This report follows a series of computed redesigns of an antibody Fv, a heavy-chain and light-chain variable pair, against a DUF1482 family protein from Enterobacteriaceae. All structures and binding outcomes here come from computation, and none has been measured in an experiment.

Target sequence: MSDANSVLIGFVLLFSPCGKDACEWAPVTERVYATKQKCQQMADELRSRRPGYEFSCGEAWRRKED

Starting design: VH: EVQLVESGGGVVQPGGSLRLSCAASGFTLSSHNMHWVRQAPGKGLEWVSVIYPKSDKTYYADSVKGRFSISRDDSKNSLYLQMNSLRTEDTALYYCAKESATVDYERDDVHVYLDVWGQGTTVTVSS VL: QSVLTQPPSASGTPGQRVTISCSGSSSNIGDDSVNWYQQLPGTAPKLLIYSDNKRPSGVPDRFSGSKSGTSASLAISGLQSEDEADYYCAAIDSNNRAVFGGGTKLTVL

Predicted starting complex, target first:
Amino acid sequence: MSDANSVLIGFVLLFSPCGKDACEWAPVTERVYATKQKCQQMADELRSRRPGYEFSCGEAWRRKED
Amino acid sequence: EVQLVESGGGVVQPGGSLRLSCAASGFTLSSHNMHWVRQAPGKGLEWVSVIYPKSDKTYYADSVKGRFSISRDDSKNSLYLQMNSLRTEDTALYYCAKESATVDYERDDVHVYLDVWGQGTTVTVSS
Amino acid sequence: QSVLTQPPSASGTPGQRVTISCSGSSSNIGDDSVNWYQQLPGTAPKLLIYSDNKRPSGVPDRFSGSKSGTSASLAISGLQSEDEADYYCAAIDSNNRAVFGGGTKLTVL
Repeated sequence: MSDANSVLIGFVLLFSPCGKDACEWAPVTERVYATKQKCQQMADELRSRRPGYEFSCGEAWRRKED
Repeated sequence: EVQLVESGGGVVQPGGSLRLSCAASGFTLSSHNMHWVRQAPGKGLEWVSVIYPKSDKTYYADSVKGRFSISRDDSKNSLYLQMNSLRTEDTALYYCAKESATVDYERDDVHVYLDVWGQGTTVTVSS
Repeated sequence: QSVLTQPPSASGTPGQRVTISCSGSSSNIGDDSVNWYQQLPGTAPKLLIYSDNKRPSGVPDRFSGSKSGTSASLAISGLQSEDEADYYCAAIDSNNRAVFGGGTKLTVL
């Protein structure tokens, strides 16, 4: 849940370089996808080309101005 | 330290079988794509096979498909290559290798490479 | 035949710059990254360059990689006698198969 001082601006494609080992998720791209659907489509494409790695879509939030 | 140690090589006659082993230490083998690569005497590197984590999906070079079988045993942190119907052209030094990955921000992509190799085990197929 | 084409040999004198070429296709080098492996005499291959132009820790910066279209190049500046080795370019093709060049034997004169 976002707080009142933040607005969702989109979705970031994330990558785990060592599967389910204790690796931090890292962005694959600087791009922020407008919808979860578009981000998930890209994640699915990468998963099919890179079997054995994990991909997901994280929410991107921006702080509201006063 | 990340290490790979191959074993199980030897001398066999054409039509024979061997099972190669690759013991991993310093990482969880079942979390990574793992490869076999071979090198015939005086020749270059030839990719043989890959196994993917979790799904156990496997791929083979056309030259070995139907004769070789890649597998792993998670409890022993080990990779295997079962080689059947061996031919003289299978004579080579066999390496196991670990795949790793890095991001490419410019292309919204992930690039892969073989970062750790074992020392290899020798297979000789001769009459 | 190797899917990736390298010259079978290269040579240079100490201190010189040598380049080793690698030609592929749109389905490997064109759509994916190029890696380079060094194999010193009697040893296993070692990762030298990954993701077209990146060096692992411990690889000197006199080794550099580049890629243009379906071709790649490994450059070695300040050539030293210990650089005498076999060099392989490699890629993953669109069918998730690793492919290697035929290798280039570098001789330091």

Residues are numbered sequentially along each chain shown. In the starting model, the heavy chain does most of the work. Its third loop, CDR-H3, lies over a nonpolar patch of the target formed by Phe15, Val28 and Phe55, with heavy-chain Ala101, Val103 and Val110 against it. Heavy-chain Asp109 pairs with target Arg49 and Arg50, and light-chain Asp32 also pairs with Arg50. CDR-H1 and CDR-H2 cover the target loops around Cys18 and from Pro51 to Glu54. Each design below is built from the best design so far and compared with it.

### Design 1: heavy-chain positions 100 and 110

The mutations are arginine in place of Ser100 and isoleucine in place of Val110, both in CDR-H3. Ser100 only grazes target Tyr53. Val110 rests against Phe15, Val28 and Phe55, and its backbone hydrogen-bonds to Arg50. Together the two mutations appear inconsequential for predicted binding, and the best design so far is still the starting one. Arg100 does no more than Ser100 did. Ile110 keeps the backbone bond, Phe15 and Phe55, and trades Val28 for Arg50 and Tyr53. One nonpolar side chain replaces another, which may be why little changes.

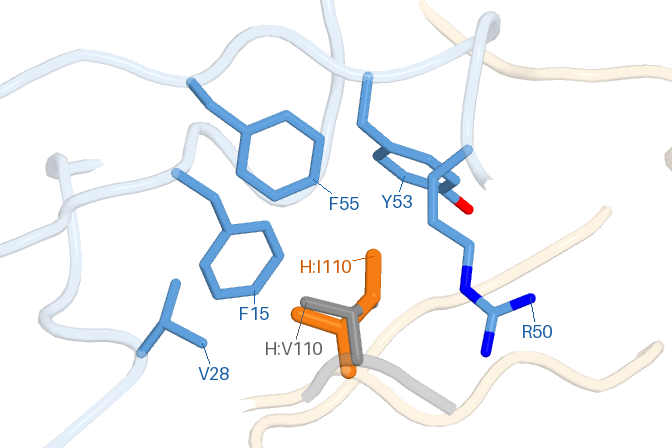
Isoleucine (orange) in place of heavy-chain Val110 (gray), with target residues Phe15, Val28, Arg50, Tyr53 and Phe55 in blue. These views use one predicted model apiece and draw its polar contacts as dashes; the text counts only contacts that most of the models share.

### Design 2: heavy-chain positions 31, 32 and 33

Three CDR-H1 mutations come together: arginine in place of Ser31, leucine in place of His32 and methionine in place of Asn33. Ser31 sits at the edge of Cys18 and Gly19, His32 lies against Cys18, and the Asn33 side chain hydrogen-bonds to the backbone of Pro51. The trio is predicted to render the binder neither more nor less potent at binding the target, and it is not carried forward. Arg31 now contacts Cys18 and Asp21, with a backbone hydrogen bond to Gly19, and Leu32 keeps Cys18. Met33 cannot replace the polar bond of Asn33 and touches Gly52 instead, while heavy-chain Asp109 loses its salt bridge with Arg50. Gains and losses plausibly offset each other.

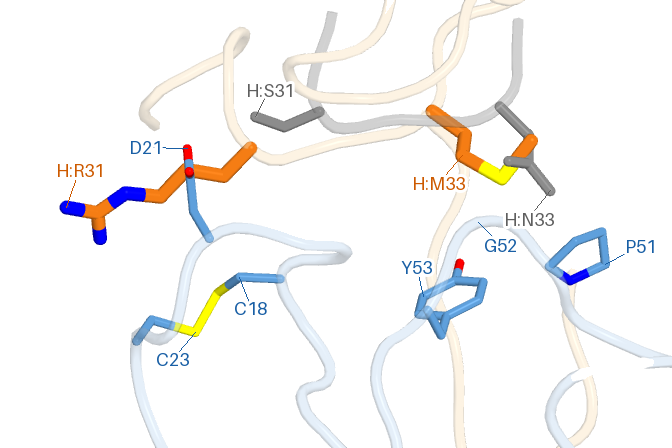
Arginine in place of heavy-chain Ser31 and methionine in place of Asn33, near target residues Cys18, Asp21, Cys23, Pro51, Gly52 and Tyr53.

### Design 3: heavy-chain position 108

The single mutation is valine in place of Asp108 in CDR-H3. Asp108 hydrogen-bonds to target Thr29 and forms a salt bridge with target Arg31. The change is predicted to make binding stronger, so Val108 is carried forward into the best design so far. Val108 still touches Thr29 and adds Met42. The polar contacts are gone, but a nonpolar side chain probably suits the neighborhood of Met42 better than a charged one.

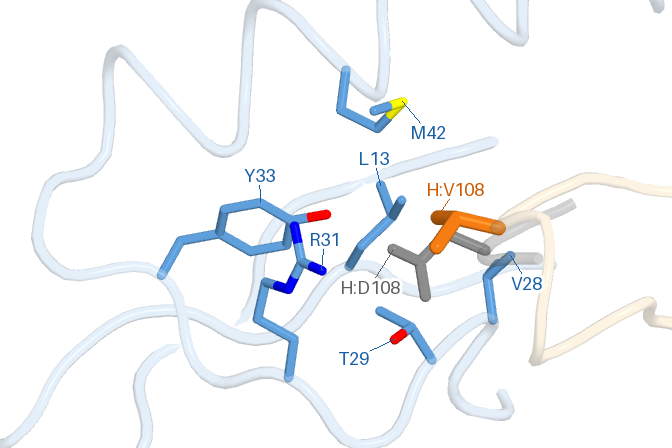
Valine in place of heavy-chain Asp108, with target residues Leu13, Val28, Thr29, Arg31, Tyr33 and Met42.

### Design 4: heavy-chain positions 52, 105 and 112

This design combines phenylalanine in place of Tyr52, isoleucine in place of Tyr105 and proline in place of Val112. Tyr52 contacts Pro51 and Gly52, Tyr105 contacts Val28 and Thr29, and Val112 contacts Tyr53. On the target, the combination is a probable impairment by prediction, and it is set aside. The whole binder shifts in the model. Phe52 keeps only Pro51, Ile105 reaches Val28 and Met42, and Pro112 moves to Arg50. Val108 loses Thr29 and Val110 loses Phe15, although Val103 gains Leu46 and Phe55. The disturbed CDR-H3 contacts may explain the decline, but no single mutation can be blamed.

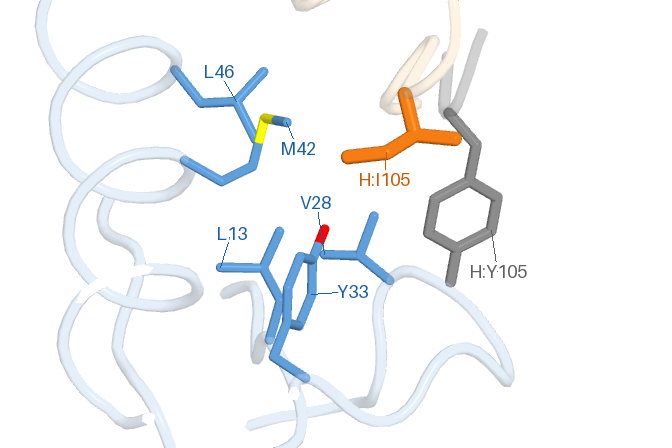
Isoleucine in place of heavy-chain Tyr105, with the old binder laid onto the new pose, near target residues Leu13, Val28, Tyr33, Met42 and Leu46.

### Design 5: heavy-chain position 104 and light-chain position 92

The mutations are glutamate in place of heavy-chain Asp104 and valine in place of light-chain Ile92. Asp104 has only marginal contact with Val28, and Ile92 has no lasting contact with the target. For this variant, the predicted binding affinity declines by a large margin, and neither mutation is kept. Yet Glu104 sits much as Asp104 did, and Val92 is still clear of the target. The contacts do not explain the result.

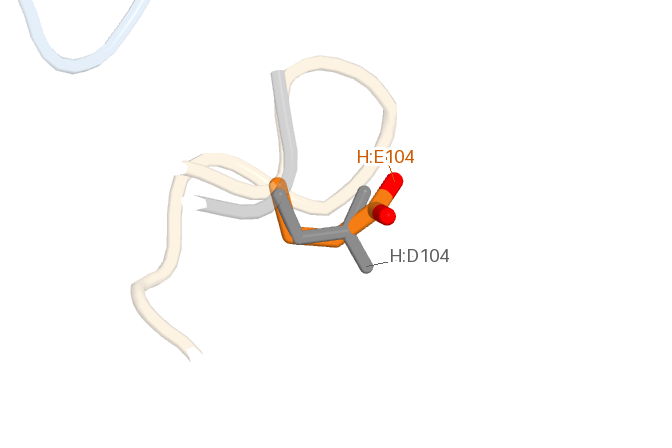
Glutamate in place of heavy-chain Asp104, with no target residue close enough to be drawn.

### Design 6: heavy-chain position 100 and light-chain position 32

Methionine replaces heavy-chain Ser100, which only grazes Tyr53, and tryptophan replaces light-chain Asp32, which forms a salt bridge with Arg50. The pair appears detrimental to predicted binding, and the best design so far is unchanged. Met100 adds no real contact. Trp32 lies against Arg49 and Arg50 but carries no charge to pair with them, a likely part of the loss. The binder also shifts: Val108 gives up Thr29 and Val110 gives up Phe15, so the effect cannot be assigned to one mutation.

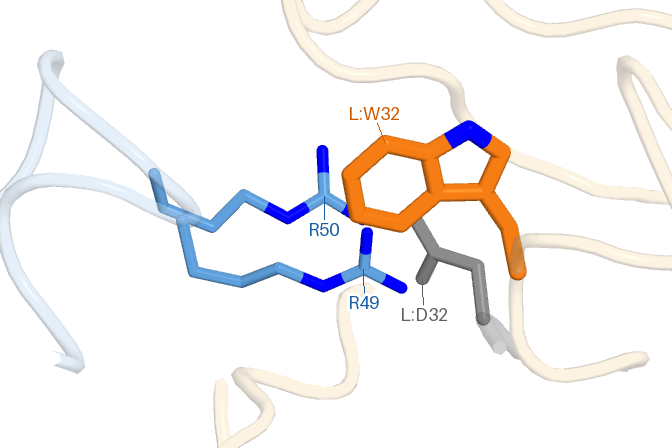
Tryptophan in place of light-chain Asp32, beside target residues Arg49 and Arg50.

### Design 7: light-chain position 31

Serine replaces light-chain Asp31, which sits at the fringe of Arg49 in this model. The mutation is predicted to render the binder neither more nor less potent at binding the target, and Asp31 stays. Ser31 makes no lasting contact, and heavy-chain Val108 loses Met42. The small effect is consistent with how little Asp31 was contributing.

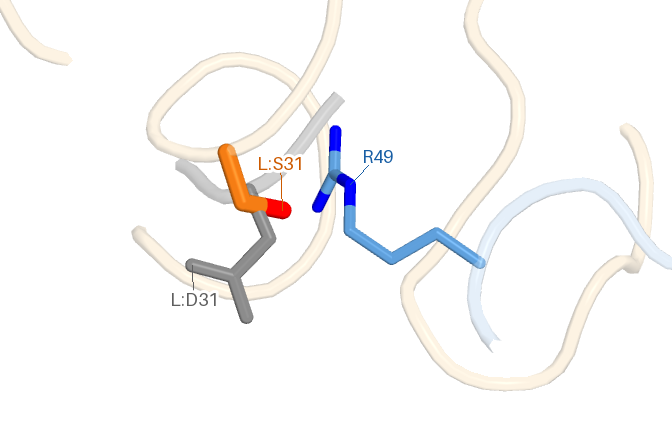
Serine in place of light-chain Asp31, near target residue Arg49.

### Design 8: heavy-chain position 109 and light-chain position 94

Glutamate replaces heavy-chain Asp109, which forms a salt bridge with Arg49, and aspartate replaces light-chain Ser94, which rests against the same arginine. Together they are predicted to make binding weaker, and neither is carried forward. Asp94 does gain a salt bridge with Arg49. Glu109, however, is left with a faint contact at Val28, and light-chain Asp32 loses its salt bridge with Arg50. Glutamate has the same charge as aspartate but is longer, so the size of the side chain may matter here as well as its charge.

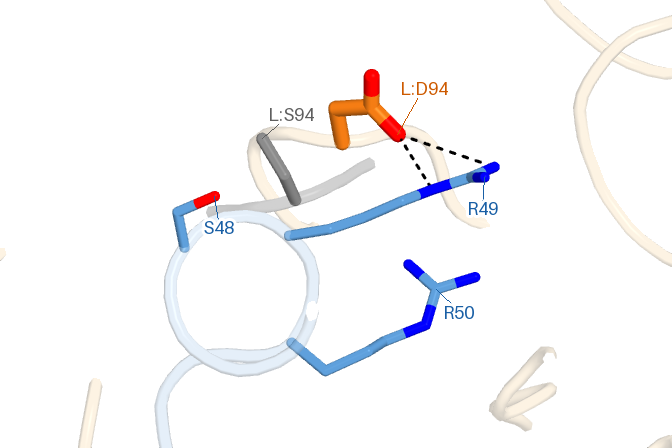
Aspartate in place of light-chain Ser94, with target residues Ser48, Arg49 and Arg50.

### Design 9: heavy-chain position 110 and light-chain position 92

Leucine replaces heavy-chain Val110, which touches Phe15 and Phe55 and hydrogen-bonds to Arg50 through its backbone. Phenylalanine replaces light-chain Ile92, which has no lasting target contact. On the target, the pair is a probable improvement by prediction, and both mutations join the best design so far. Leu110 keeps the earlier contacts and adds Arg50 and Tyr53, while Phe92 still does not engage the target. Heavy-chain Thr28 and Ser31 gain hydrogen bonds to Asp21 and to the backbone of Lys20. The larger nonpolar side chain may help, but Ile110 made similar contacts in design 1 without a clear gain, so the credit remains unassigned.

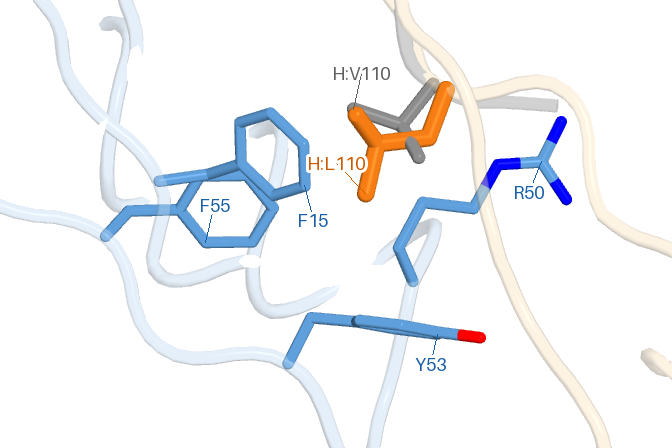
Leucine in place of heavy-chain Val110, with target residues Phe15, Arg50, Tyr53 and Phe55.

### Design 10: heavy-chain positions 33 and 105, light-chain position 96

The mutations are leucine in place of heavy-chain Asn33, proline in place of heavy-chain Tyr105 and glycine in place of light-chain Asn96. Asn33 hydrogen-bonds to the backbone of Pro51, Tyr105 touches Val28 and Thr29, and Asn96 touches Pro51. For this variant, the predicted binding affinity declines steeply, and all three are dropped. Leu33 turns to Arg50 and Tyr53, Pro105 keeps only Thr29, and Gly96 offers a backbone hydrogen bond to Arg50. Meanwhile Asp109 and Leu110 both lose their bonds to Arg50. That loss probably contributes, though the mutations are not separated.

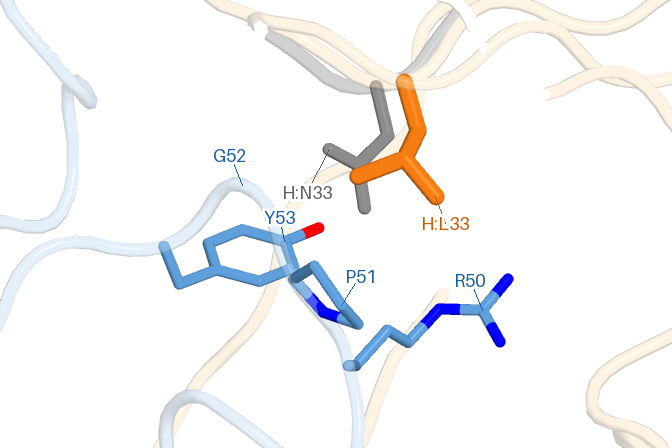
Leucine in place of heavy-chain Asn33, near target residues Arg50, Pro51, Gly52 and Tyr53.

### Design 11: heavy-chain position 53 and light-chain position 31

Isoleucine replaces heavy-chain Pro53, which lies against Gly52, and glutamate replaces light-chain Asp31, which now forms a salt bridge with Arg49. The two mutations appear detrimental to predicted binding and are not kept. Ile53 still touches Gly52, but Glu31 makes no lasting contact, and heavy-chain Lys54 loses its salt bridge with Glu54. Fewer charge pairs may account for the drop. Losing Asp31 alone made little difference in design 7.

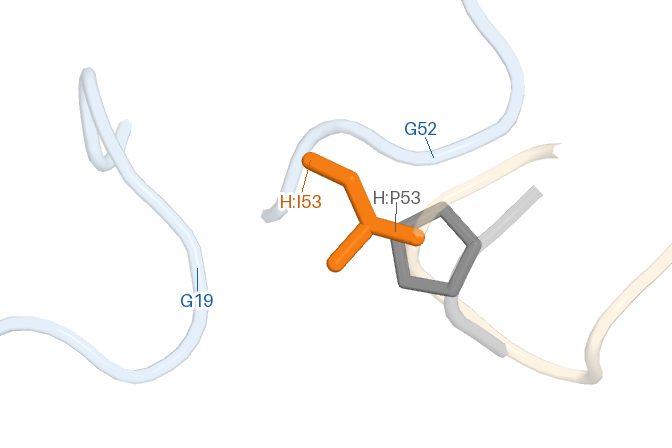
Isoleucine in place of heavy-chain Pro53, near target residues Gly19 and Gly52.

### Design 12: heavy-chain position 105

Arginine replaces Tyr105, which contacts Val28 and Thr29. This single mutation is predicted to render the binder neither more nor less potent at binding the target, and Tyr105 remains. Arg105 keeps Thr29 and gives up Val28. An aromatic ring therefore does not seem essential at this position.

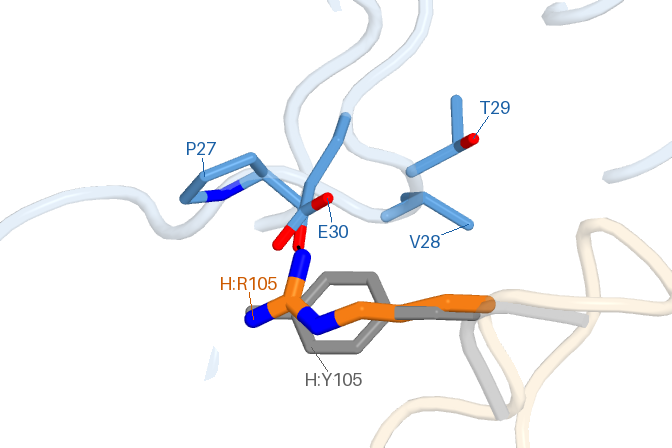
Arginine in place of heavy-chain Tyr105, with target residues Pro27, Val28, Thr29 and Glu30.

### Design 13: heavy-chain positions 53, 100 and 109

Glutamate replaces Pro53, tyrosine replaces Ser100 and serine replaces Asp109. Pro53 rests on Gly52, Ser100 skims Tyr53, and Asp109 forms salt bridges with both Arg49 and Arg50. The trio is predicted to make binding far weaker, and it is rejected. The model does not settle on a reliable placement, so no new contacts can be read from it. Serine has no charge to offer the two arginines, which is a plausible part of the loss.

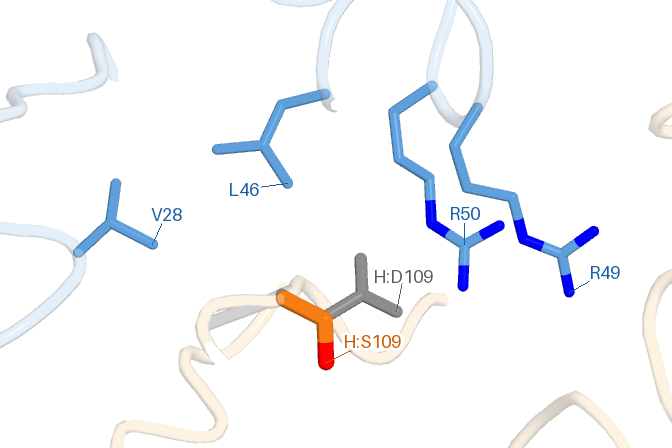
Serine in place of heavy-chain Asp109, near target residues Val28, Leu46, Arg49 and Arg50.

### Design 14: heavy-chain positions 54 and 112, light-chain position 32

Arginine replaces heavy-chain Lys54, which pairs with Glu54, glutamate replaces heavy-chain Val112, which touches Tyr53, and tryptophan replaces light-chain Asp32, which pairs with Arg50. On the target, the set is a probable impairment by prediction, and a large one, so none is carried forward. Arg54 keeps the pairing with Glu54, and Glu112 gains a salt bridge with Arg50. Trp32 touches Arg50 without a charge of its own, Asn33 loses its hydrogen bond to Pro51, and light-chain Asn96 loses Pro51. These losses may outweigh the new salt bridge.

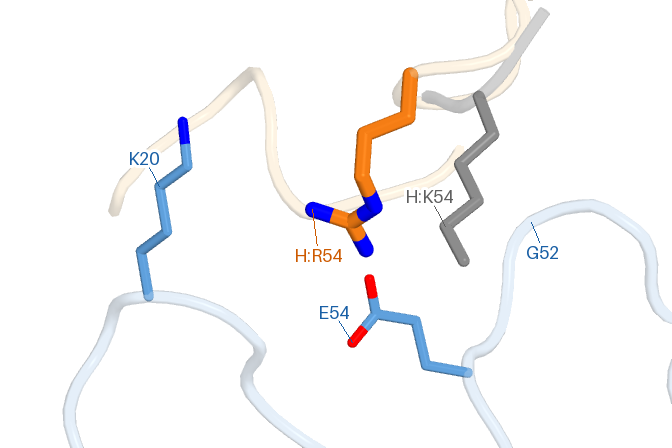
Arginine in place of heavy-chain Lys54, with target residues Lys20, Gly52 and Glu54.

### Design 15: heavy-chain positions 103 and 105, light-chain position 95

Proline replaces heavy-chain Val103, which touches Phe15 and Val28, and heavy-chain Tyr105, which touches Val28 and Thr29. Glycine replaces light-chain Asn95, which has no lasting target contact. For this variant, the predicted binding affinity improves, and all three mutations are carried forward. Pro103 keeps both of its contacts, Pro105 holds Thr29 and adds a backbone hydrogen bond to it, and Val108 regains Met42. Gly95 stays clear of the target. The added bond may help; it was absent when Pro105 appeared in design 10.

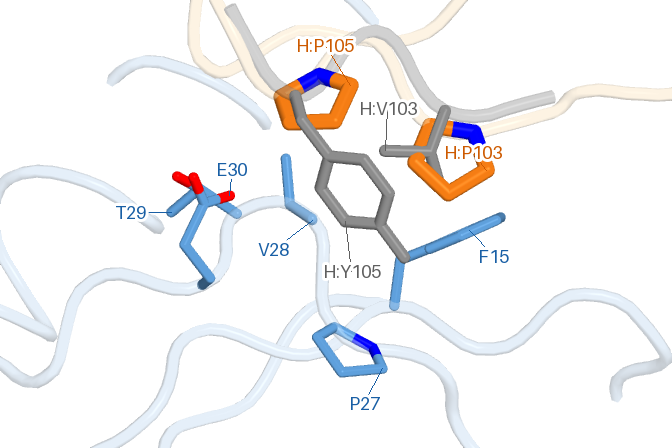
Proline in place of heavy-chain Val103 and Tyr105, with target residues Phe15, Pro27, Val28, Thr29 and Glu30.

### The best design overall

Design 15 is the best overall, and its binding is predicted to be much stronger than that of the starting design. It carries heavy-chain Pro103, Pro105, Val108 and Leu110, and light-chain Phe92 and Gly95.

Final design: VH: EVQLVESGGGVVQPGGSLRLSCAASGFTLSSHNMHWVRQAPGKGLEWVSVIYPKSDKTYYADSVKGRFSISRDDSKNSLYLQMNSLRTEDTALYYCAKESATPDPERVDLHVYLDVWGQGTTVTVSS VL: QSVLTQPPSASGTPGQRVTISCSGSSSNIGDDSVNWYQQLPGTAPKLLIYSDNKRPSGVPDRFSGSKSGTSASLAISGLQSEDEADYYCAAFDSGNRAVFGGGTKLTVL

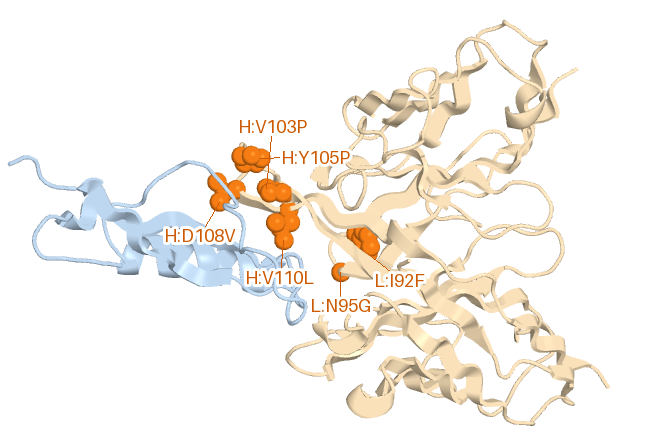
The whole final complex, with the target in pale blue, the binder in pale orange and the side chains that differ from the start as orange spheres.

### What this target wants from a binder

The predictions favor a nonpolar center in CDR-H3. Position 108 gives the clearest lesson, since valine beats aspartate there as a single mutation, beside Thr29 and Met42. Position 110 suits a nonpolar side chain over Phe15 and Phe55; leucine is in the best design, though it arrived with Phe92. Position 103 accepts valine or proline against Phe15 and Val28. Position 105 is tolerant: arginine roughly matches tyrosine, and proline appears in both a losing and a winning combination.

Around this center, the target's Arg49 and Arg50 call for negative charge. Heavy-chain Asp109 and light-chain Asp32 supply it, and every design that replaces either is predicted to be worse, though always alongside other mutations. Light-chain Asp31 matters less. At the rim, Asn33 bonds to the Pro51 backbone, but its replacements give mixed results. Pro53 against Gly52 and Lys54 near Glu54 are best left in place, with the same doubt about combined mutations.

What to avoid, then, is uncharged side chains opposite the arginines, and changes that pull CDR-H3 off Phe15 and Thr29. New contacts alone are a poor guide: a gained salt bridge accompanies a predicted loss more than once, and design 5 fails with no visible cause.